# Mutations in a minibinder against a TrmB family regulator

A phenylalanine, set on a helix among aliphatic and charged side chains, is the most distinctive residue of this site. The target is a TrmB family transcriptional regulator from unclassified Thermoplasmata, or possibly one domain of it. All structures and binding changes described here come from computational prediction, not from experiment.

Target sequence: MGALFKSEAKARIYLFLSVRGGALAYEIAKATCLHPSTIREALSEMCRDGQLERKKIANTGVKGAKRAGRSPYNYSAVPIRNIIKRHVEELESQFRAAIKGRKQSKE

Starting 80-residue binder: NGVERLIRDFGRRLRRERGFLSEEDVREITEHVARKARRIAREARKVYSEKETEEIVRLFLDLVLDYIIEQNAQLKKAAQ

A model of the two together, with the target as the first chain:
Amino acid sequence: MGALFKSEAKARIYLFLSVRGGALAYEIAKATCLHPSTIREALSEMCRDGQLERKKIANTGVKGAKRAGRSPYNYSAVPIRNIIKRHVEELESQFRAAIKGRKQSKE
Amino acid sequence: NGVERLIRDFGRRLRRERGFLSEEDVREITEHVARKARRIAREARKVYSEKETEEIVRLFLDLVLDYIIEQNAQLKKAAQ
Repeated sequence: MGALFKSEAKARIYLFLSVRGGALAYEIAKATCLHPSTIREALSEMCRDGQLERKKIANTGVKGAKRAGRSPYNYSAVPIRNIIKRHVEELESQFRAAIKGRKQSKE
Repeated sequence: NGVERLIRDFGRRLRRERGFLSEEDVREITEHVARKARRIAREARKVYSEKETEEIVRLFLDLVLDYIIEQNAQLKKAAQ
């Protein structure tokens, strides 16, 4: 079973956001001392994997919003209990599928 | 019975290894896992013996606990 956070960088991002409550990408990069390209890739993967959430914020007047037409995201950590519960549900699904497959082959 | 004993053992082990989990997190996770373990047991009993069913549930619970321990260890390392 592989670790949920596939790198030390992702674990540090998750921990920072868990304490901070939310942050923009540049704030995360600053806090973790990671290169911007590394941060952007990690954040995208973590959101896809259900470890983080993101919400668009208003583009007007917000520092860190550089380009017109592209709103920055505020990233926040999914509570660890929910990450664990989701993994439990995935594991349960695998067990039930295996049991169901055995039942069908017996009939 | 054997499945309920396994669930109690899981709860005890999780509380010991809770790491970054709060008491509320431990309680919620234990209840969630218990519901899933009982469902697995109910379905397994239709196809497997009671001894085999307990082994399946034990494997499920061990895998869940191993996952949680791994995540806590990784977060602890990142916090250093």

The binder's second and third helices lie against the target helix bearing that residue, Phe95, and the third also reaches the target's N-terminal region. Mutated residues are the binder's, and the partners they contact are the target's. Each variant is built on and compared with the current lead, initially the starting design.

## Tyr67 to Phe

Tyr67 packs against target Leu4, Ile84 and His87. Predicted affinity is essentially unchanged. Phe keeps these partners and adds Met1, suggesting that the hydroxyl is dispensable.

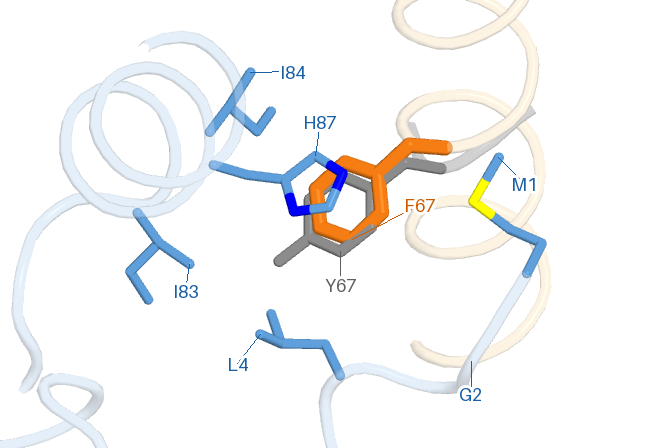
Tyr67 to Phe near target Leu4, Ile84 and His87, with the old side chain gray, the new one orange and target residues blue. Each close-up shows one of several predicted models, with close polar atoms joined by dashes; a bond that most other predictions lack is treated as absent in the text.

## Ile29 to Trp, Val47 to Tyr, Ala78 to Val

Ile29 contacts target Arg81 and Ile84, Val47 contacts Arg102 and Lys103, and Ala78 contacts Ala11 and Arg12. The variant is predicted to impair binding greatly. Trp29 keeps its partners, Tyr47 shifts to Ile99, and Val78 adds Glu8 and Leu15. Binder Leu21, Glu28 and His32 lose contacts, so the added bulk may displace the second helix.

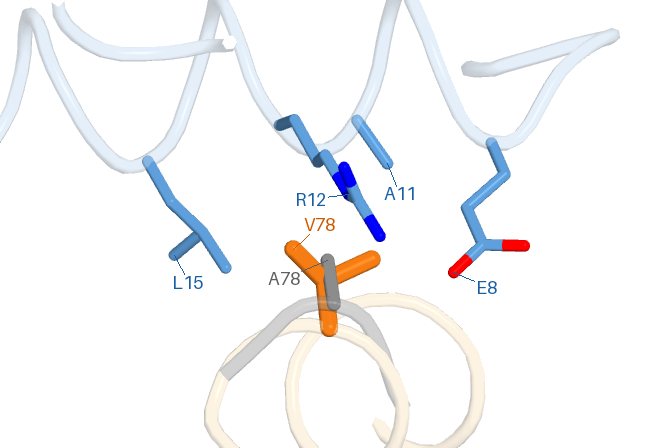
Ala78 to Val beside target Glu8, Ala11, Arg12 and Leu15.

## Gln74 to Tyr

Gln74 touches target Ala3 and Phe5 and hydrogen-bonds to the Phe5 backbone. The calculation shows no clear preference. Tyr retains only the Phe5 packing, so the hydrogen bond appears replaceable.

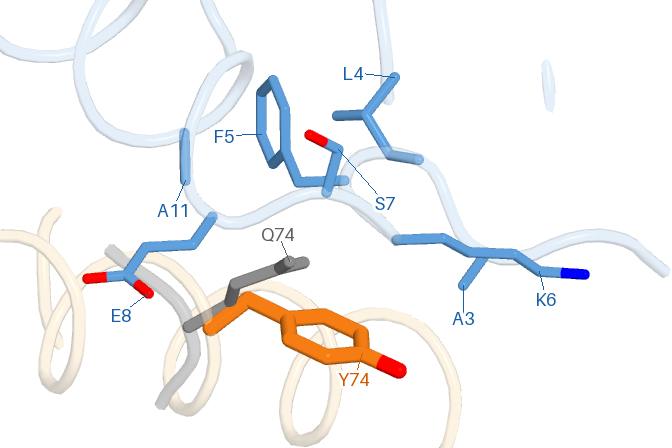
Gln74 to Tyr near target Ala3 and Phe5.

## Ala44 to Ile

Ala44 only grazes target Ile99. Predicted binding stays level. Ile does pack against Ile99, but this peripheral hydrophobic contact seems to add little.

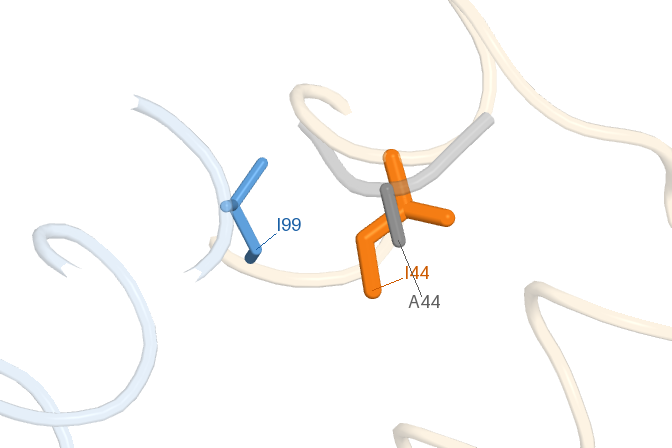
Ala44 to Ile beside target Ile99.

## Glu43 to Asp

Glu43 lies against target Arg96 and forms a salt bridge with it. The variant is equivalent by the score. The shorter Asp keeps the bridge and packs against Ile99 instead, probably an even exchange.

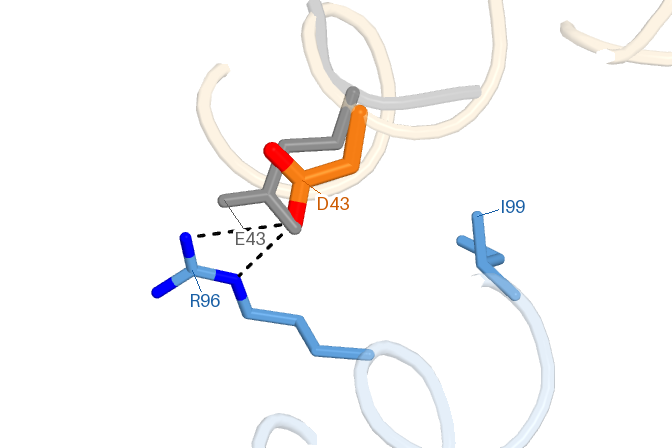
Glu43 to Asp with target Arg96 and Ile99.

## Val33 to Ala, Ala44 to Val, Phe60 to Val

Val33 contacts target Val88, Ala44 skims Ile99, and Phe60 spans Leu91, Glu92 and Phe95. Predicted affinity is lower. Val44 reaches Ile99, but Ala33 nearly leaves Val88 and Val60 retains only Phe95. Binder Ile40 also loses Phe95, suggesting an underfilled interface center.

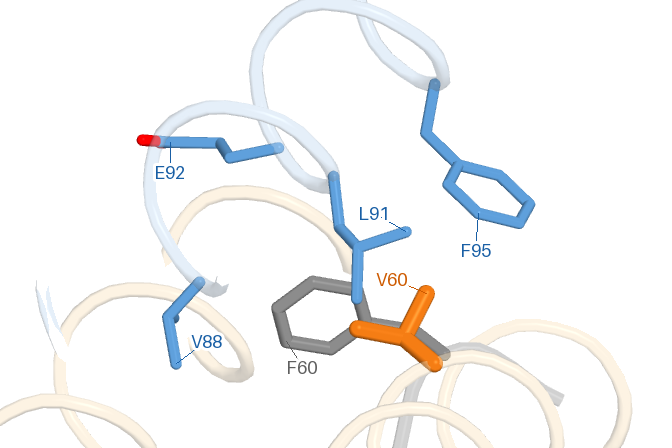
Phe60 to Val near target Leu91, Glu92 and Phe95.

## Glu43 to Ser, Val47 to Ala, Val64 to Tyr

Glu43 pairs with target Arg96, Val47 meets Arg102 and Lys103, and Val64 rests on Val88. The calculation strongly disfavors this variant. Ser43 loses the salt bridge and Ala47 loses Arg102. Tyr64 gains His87, Leu91 and Ile84, including a backbone hydrogen bond to the last. Binder His32 and Val33 lose Val88, so the ring may crowd them out.

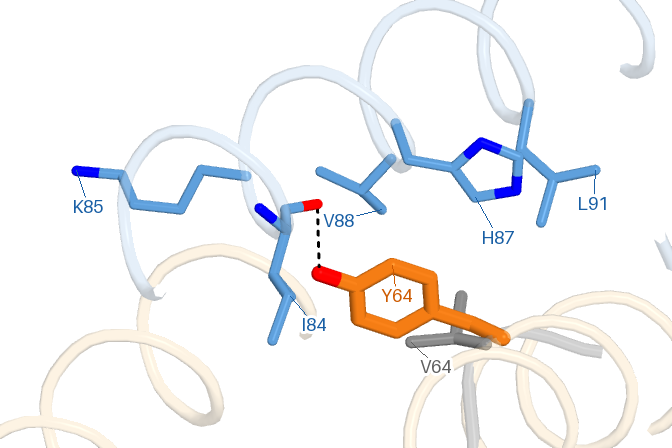
Val64 to Tyr among target Ile84, His87, Val88 and Leu91.

## Glu28 to Asp, Leu63 to Tyr, Glu70 to Asp

Glu28 forms salt bridges with target Arg81 and Lys85, Leu63 contacts Leu91 and Phe95, and Glu70 brushes the N-terminus. Predicted affinity hardly moves. Asp28 bridges only to Lys85, Tyr63 keeps its partners, and Asp70 stays marginal. Binder Asp25 may suffice to pair with Arg81.

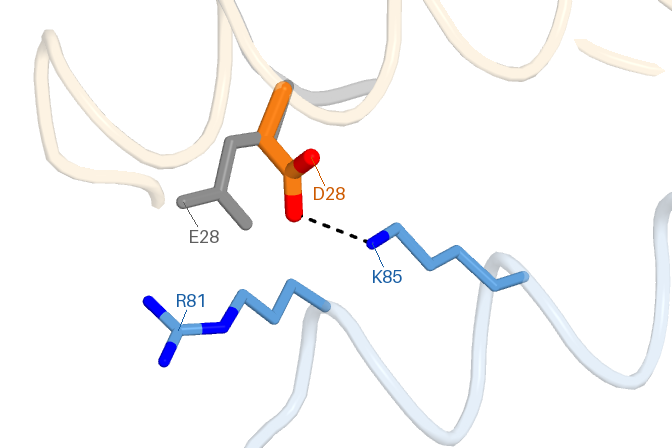
Glu28 to Asp near target Arg81 and Lys85.

## Val33 to Pro, Phe60 to Ile, Val64 to Thr

Both valines contact target Val88, while Phe60 covers Leu91, Glu92 and Phe95. The variant is inferior by the score. Pro33 and Thr64 still meet Val88, but Ile60 keeps only Phe95, which binder Ile40 again loses. Thinner packing, a proline within a helix and a hydroxyl against a nonpolar surface could each contribute.

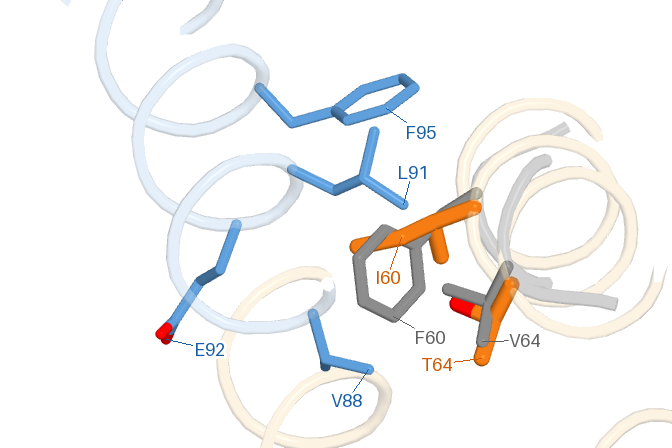
Phe60 to Ile and Val64 to Thr near target Val88, Leu91 and Phe95.

## Ile29 to Pro, Glu43 to Met, Phe60 to Tyr

Ile29 touches target Arg81 and Ile84, Glu43 pairs with Arg96, and Phe60 contacts Leu91, Glu92 and Phe95. Together the mutations are predicted to impair binding. Pro29 and Tyr60 keep their partners, and Tyr60 hydrogen-bonds to the Val88 backbone. Met43 trades the salt bridge for packing with Ile99 and Lys100. Helix distortion by proline is one plausible cause.

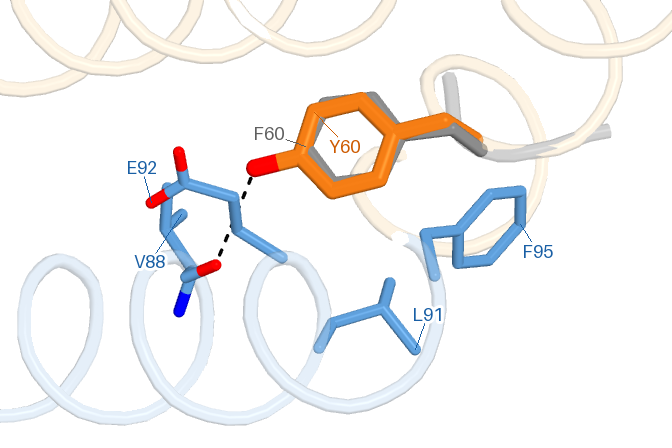
Phe60 to Tyr near target Val88, Leu91, Glu92 and Phe95.

## Ile29 to Val, Leu59 to Arg, Tyr67 to Phe

Ile29 contacts target Arg81 and Ile84, Leu59 contacts Phe95, and Tyr67 contacts Leu4, Ile84 and His87. Predicted affinity is higher, and all three mutations enter the current lead. The partners are unchanged, so contacts do not explain the gain. Arginine can stack against an aromatic ring such as Phe95, but no variant tests Arg59 alone.

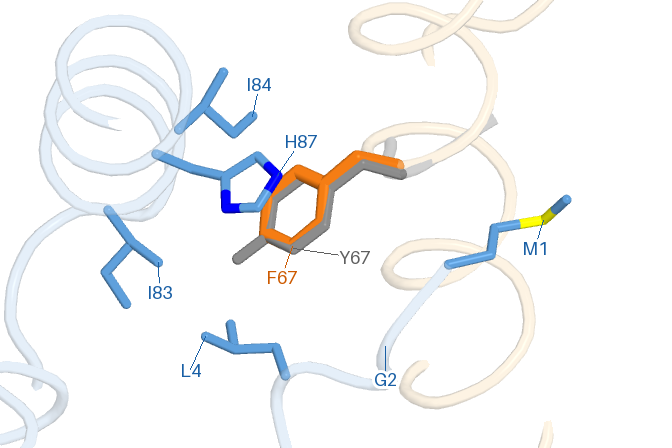
Tyr67 to Phe with target Leu4, Ile84 and His87.

## Lys77 to Arg

Lys77 has no persistent target contact. The calculation treats the variant as neutral. Arg has none either and preserves the charge, so the interface is probably unaffected.

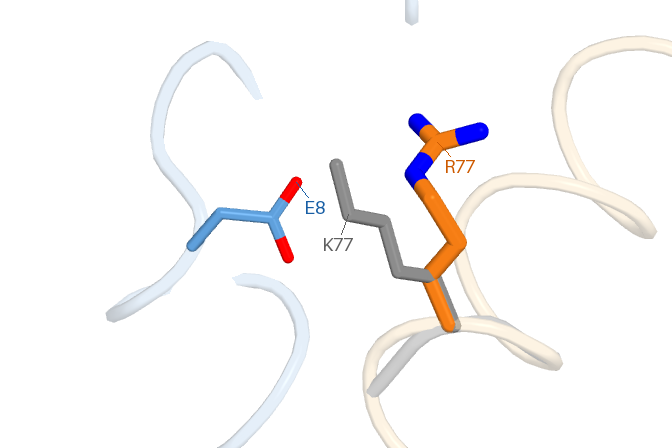
Lys77 to Arg with target Glu8.

## Leu21 to Ile, Asp25 to Pro, Glu28 to Leu

Leu21 packs against target Ile80 and Ile84. Asp25 forms a salt bridge with Arg81, and Glu28 with Arg81 and Lys85. The calculation disfavors the combination. Ile21 loses Ile80, Pro25 merely packs against Arg81, and Leu28 disengages. Leaving this basic patch without acidic partners is a likely cost.

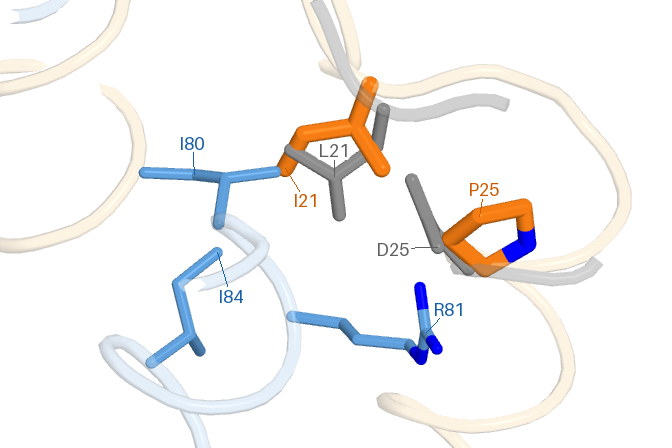
Leu21 to Ile and Asp25 to Pro near target Ile80, Arg81 and Ile84.

## Gln71 to Leu

Gln71 touches target Leu4 and hydrogen-bonds to its backbone. This mutation is predicted to improve binding and joins the current lead. Leu gives up the hydrogen bond but packs against Leu4, Phe5, Ile80 and Ile84. It appears to fill a hydrophobic pocket between the target's N-terminal loop and the contacted helix, which suits it better than a polar amide.

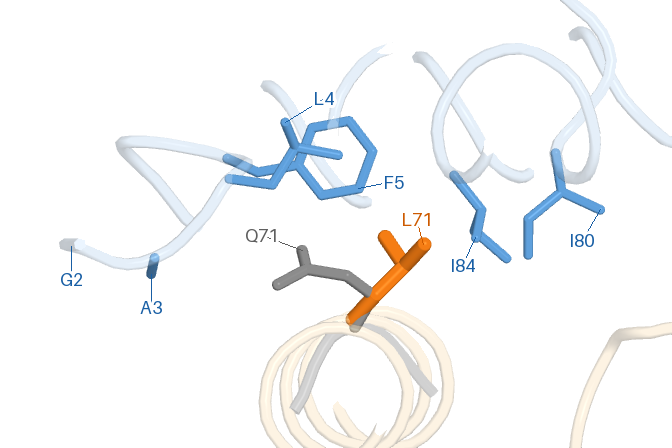
Gln71 to Leu among target Leu4, Phe5, Ile80 and Ile84.

## Gly2 to Ser, Val29 to Ile, Val33 to Ala

Binder Gly2 lies outside the interface, Val29 contacts target Arg81 and Ile84, and Val33 contacts Val88. Predicted affinity is similar. Ser2 stays clear, Ile29 keeps the same partners, and Ala33 nearly loses Val88. Positions 29 and 33 therefore seem to tolerate modest size changes.

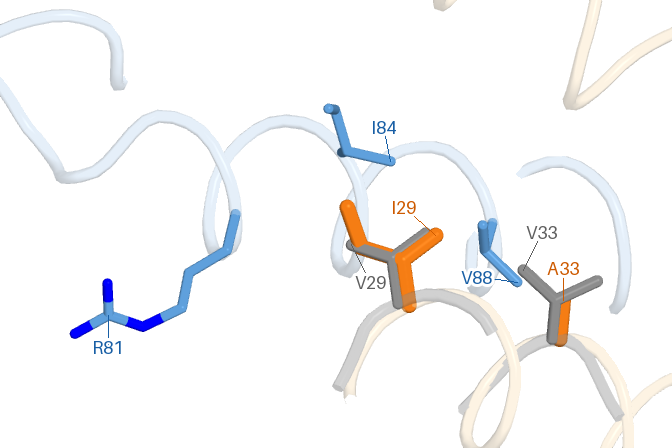
Val29 to Ile and Val33 to Ala near target Arg81, Ile84 and Val88.

## Ile56 to Phe, Gln74 to Leu, Ala78 to Phe

Ile56 contacts target Phe95, Gln74 packs against and hydrogen-bonds to Phe5, and Ala78 meets Ala11 and Arg12. Predicted affinity falls. Phe56 adds Ala98 and Ile99, Leu74 disengages, and Phe78 exchanges Arg12 for Glu8. Binder Ile40 loses Phe95, so the new rings may disturb existing packing.

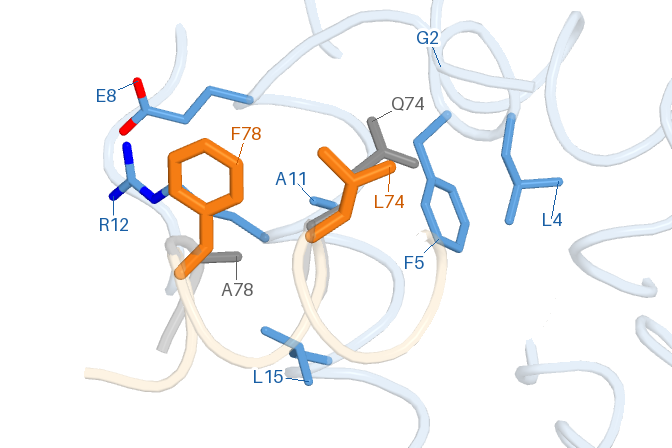
Ala78 to Phe and Gln74 to Leu near target Phe5, Glu8, Ala11 and Arg12.

## Lys36 to Leu, Phe60 to Leu, Phe67 to Leu

Lys36 touches target Val88 and pairs with Glu92. Phe60 contacts Leu91, Glu92 and Phe95, and Phe67 contacts Leu4, Ile84 and His87. The score is comparable. Leu36 packs without the salt bridge, and Leu67 trades Ile84 for Met1. Unlike Val or Ile, Leu60 retains Leu91 as well as Phe95, suggesting that reach matters more than aromaticity here.

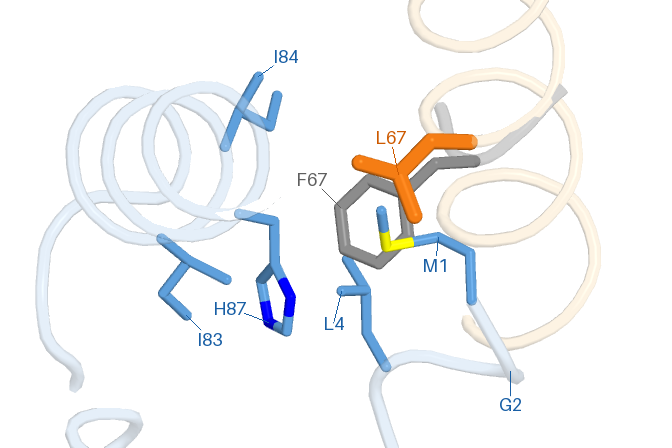
Phe67 to Leu near target Met1, Leu4, Ile84 and His87.

## Asp25 to Glu, Glu43 to Gln, Phe67 to Met

Asp25 pairs with target Arg81 and Glu43 with Arg96, while Phe67 meets Leu4, Ile84 and His87. Predicted binding holds steady. Glu25 keeps its bridge, Gln43 hydrogen-bonds to Arg96, and Met67 exchanges Leu4 for Met1 and Ala3. Each probably preserves enough of the original chemistry.

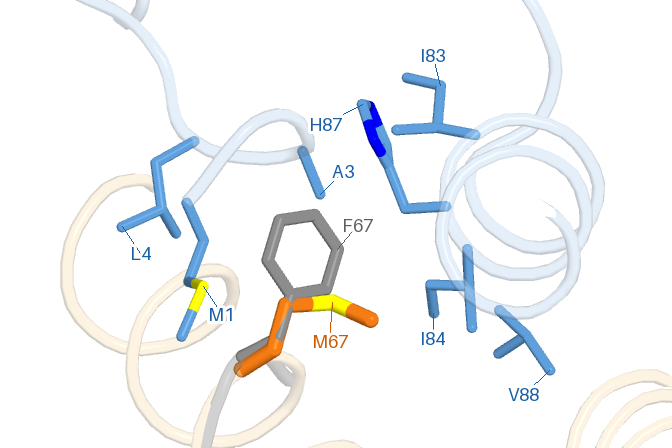
Phe67 to Met near target Met1, Ala3, Ile84 and His87.

## Leu21 to Met

Leu21 contacts target Ile80 and Ile84. The calculation scarcely distinguishes the variant from the current lead. Met retains only Ile84, so this position's Ile80 contact seems expendable.

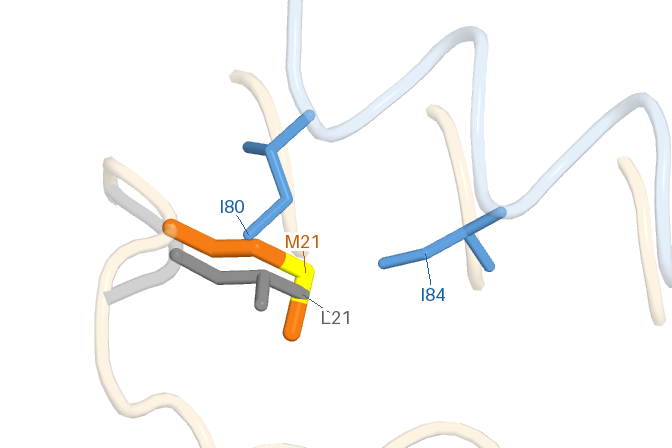
Leu21 to Met beside target Ile80 and Ile84.

## The final design and what the predictions favor

The best design carries Ile29 to Val, Leu59 to Arg, Tyr67 to Phe and Gln71 to Leu. It is far superior to the start by the score, and its interface is predicted with confidence.

Final sequence: NGVERLIRDFGRRLRRERGFLSEEDVREVTEHVARKARRIAREARKVYSEKETEEIVRRFLDLVLDFIIELNAQLKKAAQ

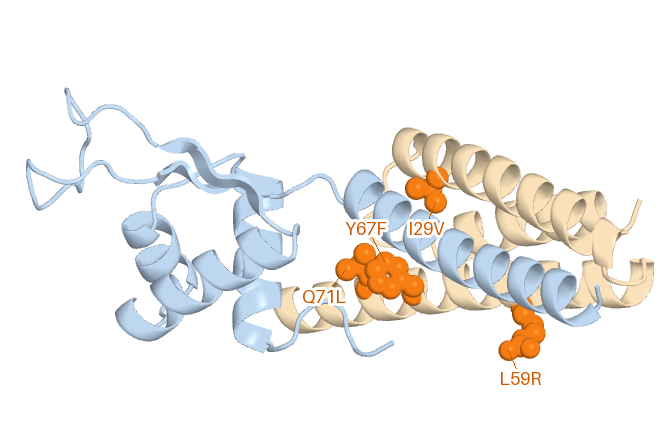
The final complex, with the target pale blue, the binder pale orange and side chains that differ from the start as orange spheres.

The predictions favor continuous hydrophobic coverage of target Ile80, Ile84, Val88, Leu91 and Phe95. The clearest evidence is for leucine at binder position 71, against target Leu4, Phe5, Ile80 and Ile84. Binder position 60 suits Phe or Leu, which reach both target Leu91 and Phe95, and position 67 accepts several large hydrophobic side chains. Binder Ile40, Ile56, Arg59 and Leu63 complete the packing around target Phe95, while modest aliphatic residues suit binder positions 29, 33 and 64.

At the edges, the predictions favor acids at binder positions 25 and 28, facing target Arg81 and Lys85, and Glu, Asp or Gln at position 43, facing target Arg96. Features to avoid are prolines in the binder's second helix, Val or Ile at position 60, bulky rings at 29, 56 or 64, and enlargement of Ala78. These cautions are tentative, because each comes from variants with several mutations.